User: Which surface of the target does this nanobody cover? The target is a hydrogenase maturation protease from a Gammaproteobacteria bacterium.

Target sequence: MKRVICLGSYQGNDVVAWRLADALQRGAEQRGDFEVLRCASPAQMLSLCAGTTALIVIDATPDLPPGCVRRVSEAELAGRPDCYPGCSSHGVDLLTALGVARALGDLPTRFAILGLGVGDGEPEQLVRHSLPAVLAELEKI

Starting nanobody: EVQLVESGGGLVQTGDSLRLSCAASGSLLGIISMAWFRQAPGKQRELVARVVSDGEIKYADFAKVRFTISRDTAKQTVYLQMSSLRPEDTAVYYCAVFNVDGRYWGQGTQVTVSS

Structure prediction before any mutation:
């Protein structure tokens, strides 16, 4: 079972991540080969990593064009001088949680972080633009 | 709704080549990936090759050297070029398309490789 964790909230620019989670949930019900979880923080995400063969974490990334989806490496989160400050809305906290999950053996080897471009625009339009790209990454993982 | 029609199967000899085709029609917006699977008698259906909409390709280990997947986006057709065929390649070959709405399968085309 593949798992997608959307880091977000129902407020501010992070709302796009949870609106994307709503759209992904409909696809999960149709396909049955992945599950979607929301969380509001990397600390909460830590309890959600275990028990899966493949994991995608989606996080809002203000530097990306709205609706754009891109893989983000842990190195980019950790020490990205040419990518920071906008590579991830949860940056250092996300790295810390991933490090703990890895040390506990809870992080599957098939793992990716996806940055989701946020900003001005209707959340539903941003989701429609990003959904195919997220599903393509889910196919590849 | 997506309809898939496979063709190109048949009976061939060990060492021969075949090219399978799969034409997709219907509601083709938002295609995520196209793939070939196969199912030999008494075995589970297994991936042969997959191409993602961004061009990334994955092959099963048995297919990496001898098989080539390709896609013609203008014709909405996916191909599987099979070379150096062996009796163990005997199976029904299925085309699959994955889009935002779900997963669709063709009816399958039989490939039989005699020794």
């Amino acid at each position: 079972m593949k798992r997608v964790i959307c880091l977000g909230s129902y407020q501010g620019n992070d709302v796009v991540a949870w609106r994307l989670a709503d759209a992904l949930q409909r696809g999960a019900e149709q396909r049955g080969d992945f599950e979607v979880l929301r969380c509001a923080s990397p600390a909460q995400m830590l309890s959600l990593c275990a028990g899966t063969t493949a994991l995608i974490v989606i996080d809002a990334t203000p530097d990306l064009p709205p609706g754009c989806v891109r893989r983000v490496s842990e190195a980019e989160l950790a020490g990205r001088p040419d990518c920071y400050p906008g590579c991830s809305s949860h940056g250092v906290d996300l790295l810390t949680a991933l490090g703990v999950a890895r040390a506990l053996g809870d992080l599957p080897t098939r793992f990716a972080i996806l940055g989701l471009g946020v900003g001005d625009g209707e959340p539903e339009q941003l989701v429609r633009h990003s959904l195919p790209a997220v599903l393509a990454e889910l196919e590849k993982i | 709704e997506v309809q898939l029609v496979e063709s190109g199967g048949g009976l061939v000899q060990t060492g021969d080549s075949l090219r399978l085709s799969c034409a997709a029609s219907g509601s083709l917006l938002g295609i995520i990936s196209m793939a070939w699977f196969r199912q030999a008698p008494g075995k589970q259906r297994e991936l042969v090759a997959r191409v993602v909409s961004d061009g990334e390709i994955k092959y099963a280990d048995f297919a990496k050297v001898r098989f080539t997947i390709s896609r013609d986006t203008a014709k909405q057709t996916v191909y599987l070029q099979m070379s150096s065929l062996r009796p163990e390649d005997t199976a029904v070959y299925y085309c699959a398309v994955f889009n935002v709405d779900g997963r669709y399968w063709g009816q399958g085309t039989q490939v039989t490789v005699s020794s």

Advisor: It covers a mostly helical patch. Target Pro132, Leu135 and Ala136 form a nonpolar stretch leading to the charged Glu139 and Lys140, while Arg31 and the loop residue Asp33 contribute from earlier in the chain. Numbering is sequential along each chain, with no antibody scheme applied. All structures and effects described here are computed, and none is confirmed by experiment.

User: What does p.Val52Ile do in the binder?

Advisor: Val52, in CDR2, rests against target Ala136 and Lys140. The substitution is predicted to weaken binding relative to the starting design, which is the current lead. The mutant has no reliable placement, so its contacts are unknown, but the extra carbon may crowd a spot that valine already fills.

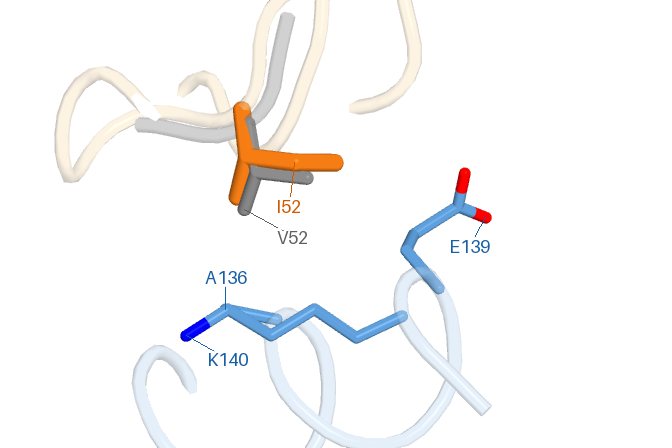
The p.Val52Ile site, with the old side chain in gray, the new one in orange, and target Ala136, Glu139 and Lys140 in blue. In every panel, a dashed line is a polar contact in that particular model; only those that persist from model to model count as bonds in the text.

User: What about p.Arg50Tyr?

Advisor: Arg50, also in CDR2, donates a hydrogen bond to the backbone of target Glu139. With tyrosine, the modelled interface deteriorates sharply. No dependable binding geometry emerges; a rigid ring probably cannot put a donor where the long, flexible arginine does.

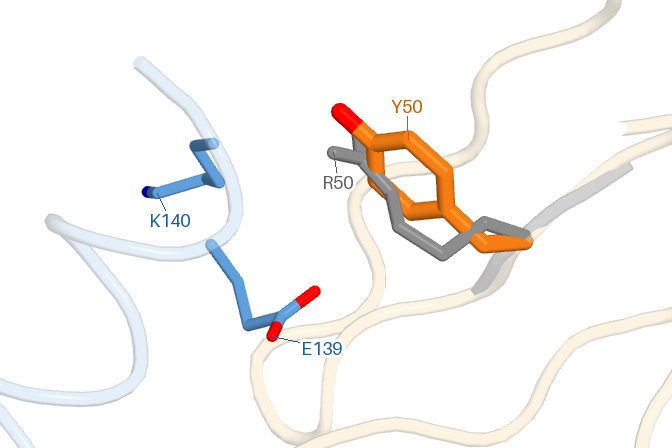
The p.Arg50Tyr mutant laid onto the current lead's pose, beside target Glu139 and Lys140.

User: How does p.Asp54Ala fare?

Advisor: Asp54 in CDR2 forms a salt bridge with target Lys140, though it also lies near the similarly charged target Glu137. Alanine is predicted to weaken binding greatly. Its contacts are uncertain, but the result suggests that the salt bridge is worth more than any relief from repulsion.

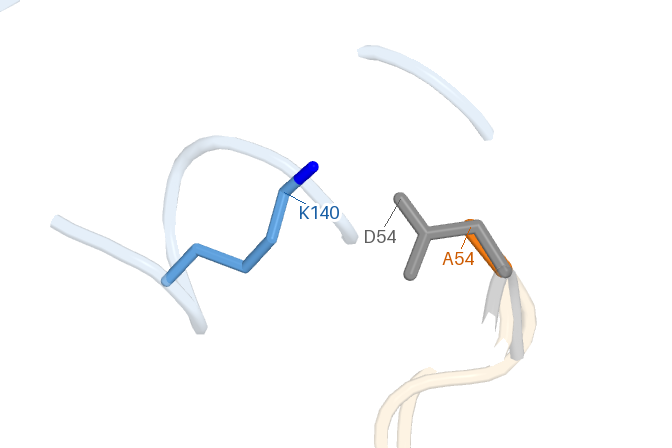
The p.Asp54Ala mutant superimposed on the current lead's pose, with target Lys140.

User: And next door, p.Ser53Trp?

Advisor: Binder Ser53 only grazes target Ala136. The modelled interface deteriorates with this substitution, and the mutant cannot be placed with confidence. A light contact need not mean spare room, and the bulky indole may simply not fit.

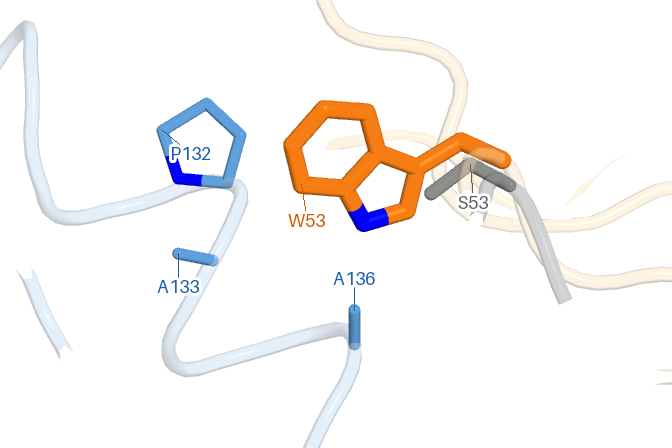
A view of p.Ser53Trp with target Pro132, Ala133 and Ala136.

User: What happens with p.Arg50Pro?

Advisor: This replaces the arginine that bonds to the backbone of target Glu139, and it is predicted to weaken binding severely. No trustworthy pose results. Proline cannot donate that hydrogen bond and may distort the binder's strand, although the similar result with tyrosine points to the loss of arginine as the shared cause.

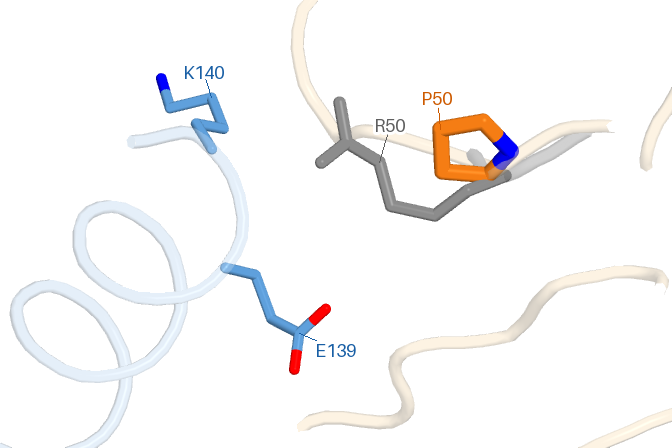
The p.Arg50Pro mutant overlaid on the current lead's pose, near target Glu139 and Lys140.

User: In CDR3, what does p.Gly102Leu do?

Advisor: Binder Gly102 makes only glancing contact with target Arg31. The modelled interface deteriorates markedly with leucine, leaving the binding geometry unresolved. So faint a contact does not explain this; perhaps the loop needs glycine's small size or backbone freedom.

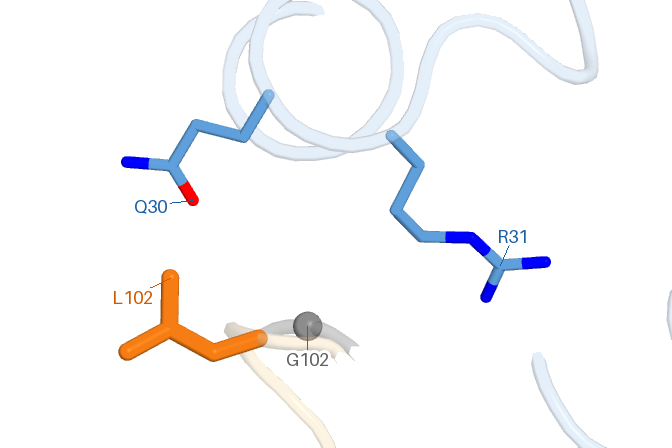
The p.Gly102Leu site with target Gln30 and Arg31.

User: How about p.Arg103His?

Advisor: Arg103 in CDR3 makes a salt bridge with target Asp33 while sitting near the positive target Arg31. Histidine is predicted to weaken binding. Where the mutant sits is unclear, but a shorter, mostly neutral side chain would probably pair less well with an acid.

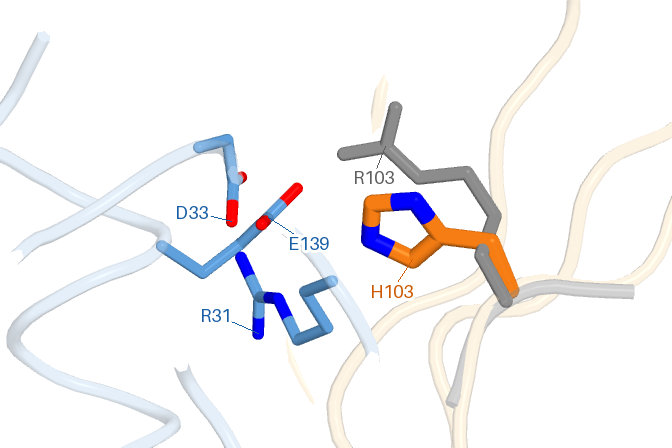
A view of p.Arg103His with target Arg31, Asp33 and Glu139.

User: And p.Arg103Met at the same position?

Advisor: The arginine being replaced again pairs with target Asp33, close to target Arg31. Here the modelled interface deteriorates steeply, with no convincing pose. Methionine keeps much of the length but none of the charge, which suggests that the charge matters despite the nearby repulsion.

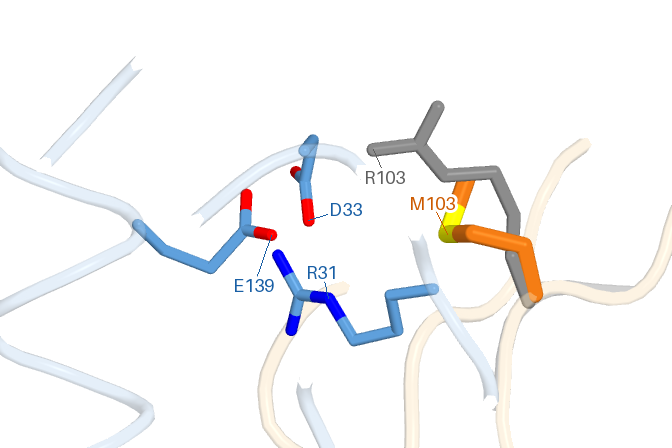
The p.Arg103Met mutant laid onto the current lead's pose, with target Arg31, Asp33 and Glu139.

User: What does p.Ile32Leu do?

Advisor: Ile32 in CDR1 nestles against target Pro132, Leu135 and Ala136. Leucine is predicted to weaken binding substantially, and its contacts cannot be assigned. The two residues are isomers, so the likely issue is shape: branching close to the backbone may fit this nonpolar stretch better.

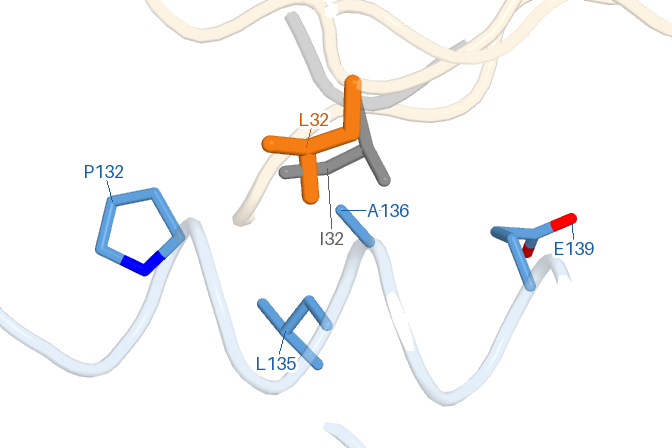
The p.Ile32Leu site with target Pro132, Leu135, Ala136 and Glu139.

User: What about p.Phe98Leu?

Advisor: Phe98 in CDR3 lies against target Glu139. The modelled interface improves, and this mutant becomes the current lead. Leu98 keeps the contact with Glu139 and also touches target Arg31. A smaller, more flexible side chain plausibly settles between their aliphatic stems more easily than a flat ring.

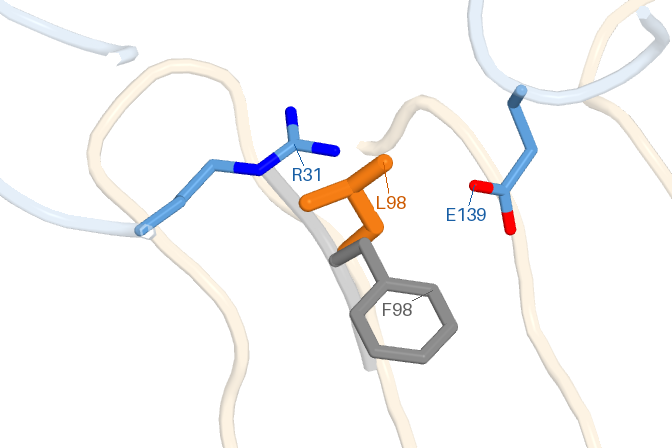
A view of p.Phe98Leu with target Arg31 and Glu139.

User: How does p.Gly30Ile fare on that background?

Advisor: Gly30 in CDR1 has no consistent contact with the target. Isoleucine is predicted to strengthen binding, so it joins Leu98 in the current lead. Ile30 meets target Pro132, while binder Val100 trades contacts with target Pro132 and Leu135 for one with Leu131. Added nonpolar contact with the proline ring is a likely reason, though the rearrangement may contribute.

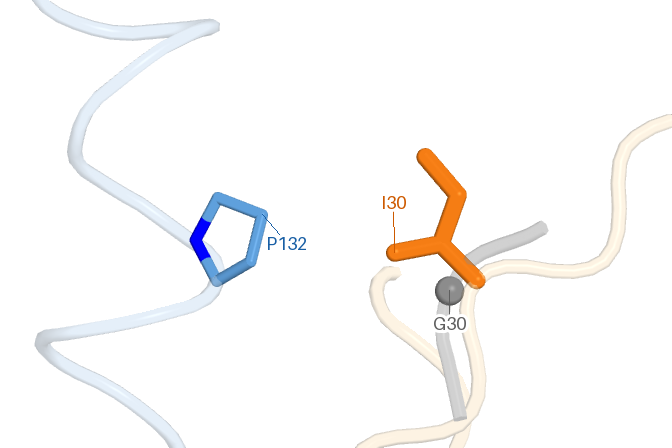
The p.Gly30Ile site with target Pro132.

User: What happens with p.Ser33Asp?

Advisor: Binder Ser33, in CDR1, sits against target Glu139 and hydrogen-bonds to it. With aspartate, the modelled interface deteriorates badly. The mutant has no settled placement, but replacing a hydroxyl donor with a negative charge probably both breaks the bond and repels the glutamate.

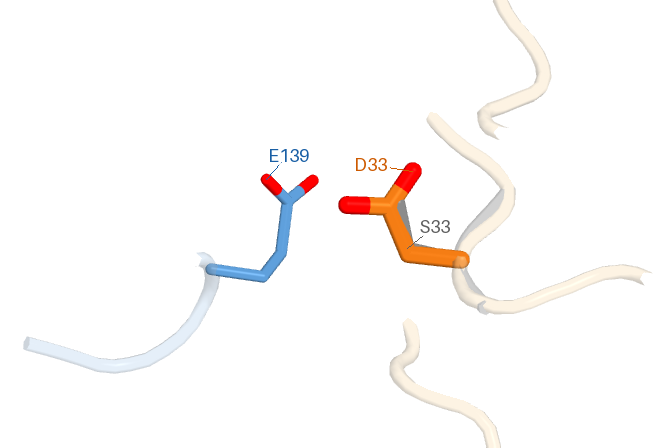
The p.Ser33Asp mutant superimposed on the current lead's pose, beside target Glu139.

User: What does p.Arg103Met do in the current lead?

Advisor: Binder Arg103 now forms its salt bridge with target Glu139, uses its backbone to hydrogen-bond to target Gln30, and remains near target Arg31. The substitution is predicted to weaken binding, so arginine stays. Met103 just brushes Gln30; elsewhere, binder Leu98 gains packing against Glu139 and binder Arg50 loses it. In both backgrounds methionine removes a salt bridge, which is the likely common cost.

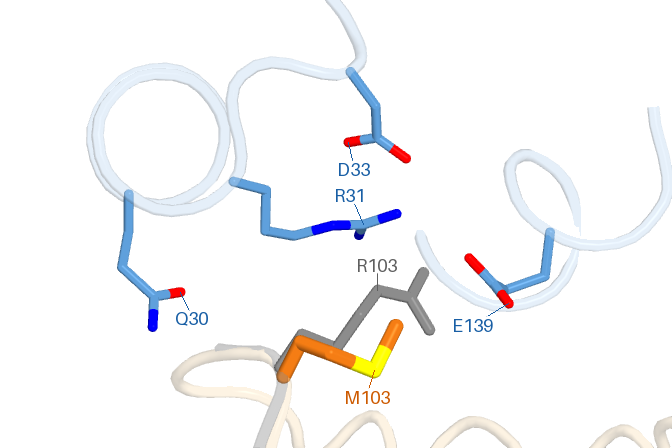
A view of p.Arg103Met with target Gln30, Arg31, Asp33 and Glu139.

User: And p.Ser53Ala?

Advisor: Binder Ser53 still only skims target Ala136. Predicted binding is essentially unchanged, and the current lead keeps serine. Ala53 makes no persistent target contact. The hydroxyl therefore seems dispensable, and tryptophan's earlier penalty more likely comes from bulk.

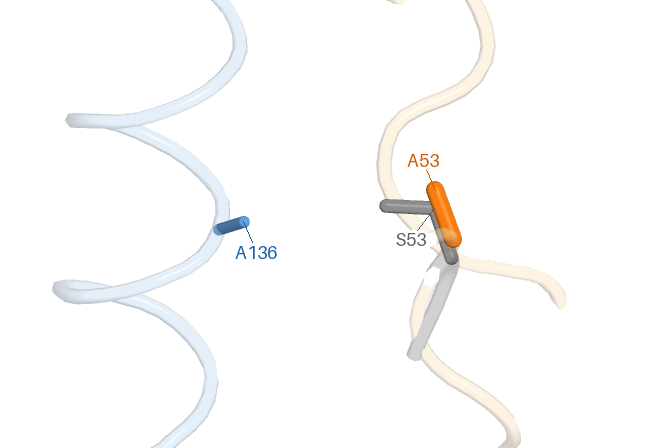
The p.Ser53Ala site with target Ala136.

User: How about p.Asp54Ile?

Advisor: In the current lead, Asp54 both leans on target Lys140 and forms a salt bridge with it. Isoleucine is predicted to weaken binding greatly, and no reliable arrangement emerges. Since small and larger nonpolar replacements both fare poorly, the negative charge is probably what this position supplies.

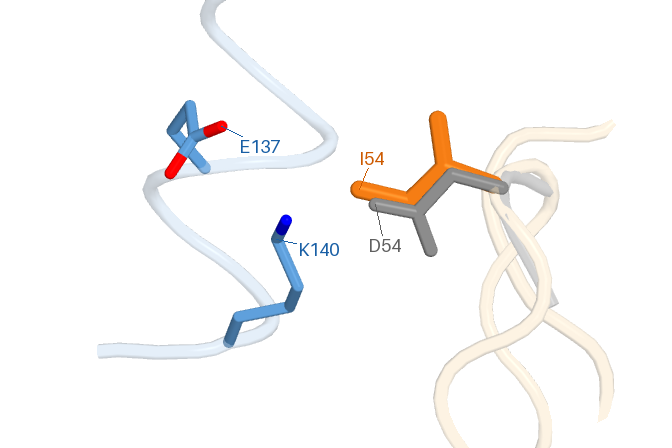
The p.Asp54Ile mutant overlaid on the current lead's pose, with target Glu137 and Lys140.

User: Which design comes out best overall?

Advisor: The nanobody carrying p.Phe98Leu and p.Gly30Ile. Its modelled interface improves greatly over the start and is predicted with confidence, though whether it really binds is unknown.

Final sequence: EVQLVESGGGLVQTGDSLRLSCAASGSLLIIISMAWFRQAPGKQRELVARVVSDGEIKYADFAKVRFTISRDTAKQTVYLQMSSLRPEDTAVYYCAVLNVDGRYWGQGTQVTVSS

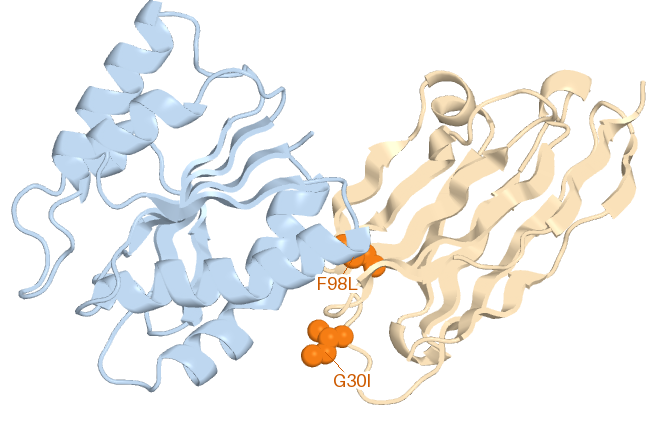
The whole final complex, with the target in pale blue, the binder in pale orange, and the substituted side chains Ile30 and Leu98 as orange spheres.

User: What does this target want from a binder?

Advisor: The predictions favor closely fitted aliphatic side chains along the helix: binder Ile30 on target Pro132, Ile32 across Pro132, Leu135 and Ala136, and Val52 against Ala136 and Lys140. They also prefer leucine to phenylalanine at binder position 98, which rests on target Arg31 in the final design. Binder Val100 and Glu56 touch target Leu131 and Lys140 respectively, but no mutant tests them.

Around that packing, they favor complementary polar partners. Target Glu139 takes a hydrogen bond from binder Ser33, another to its backbone from Arg50, and a salt bridge from Arg103, while target Lys140 pairs with binder Asp54.

They disfavor removing those charged binder residues, placing an acid at binder position 33, or adding bulk at positions 53 and 102, where small residues appear to suit. Even conservative swaps are predicted to cost binding at Ile32 and Val52, so shape seems to matter there as well as nonpolar character.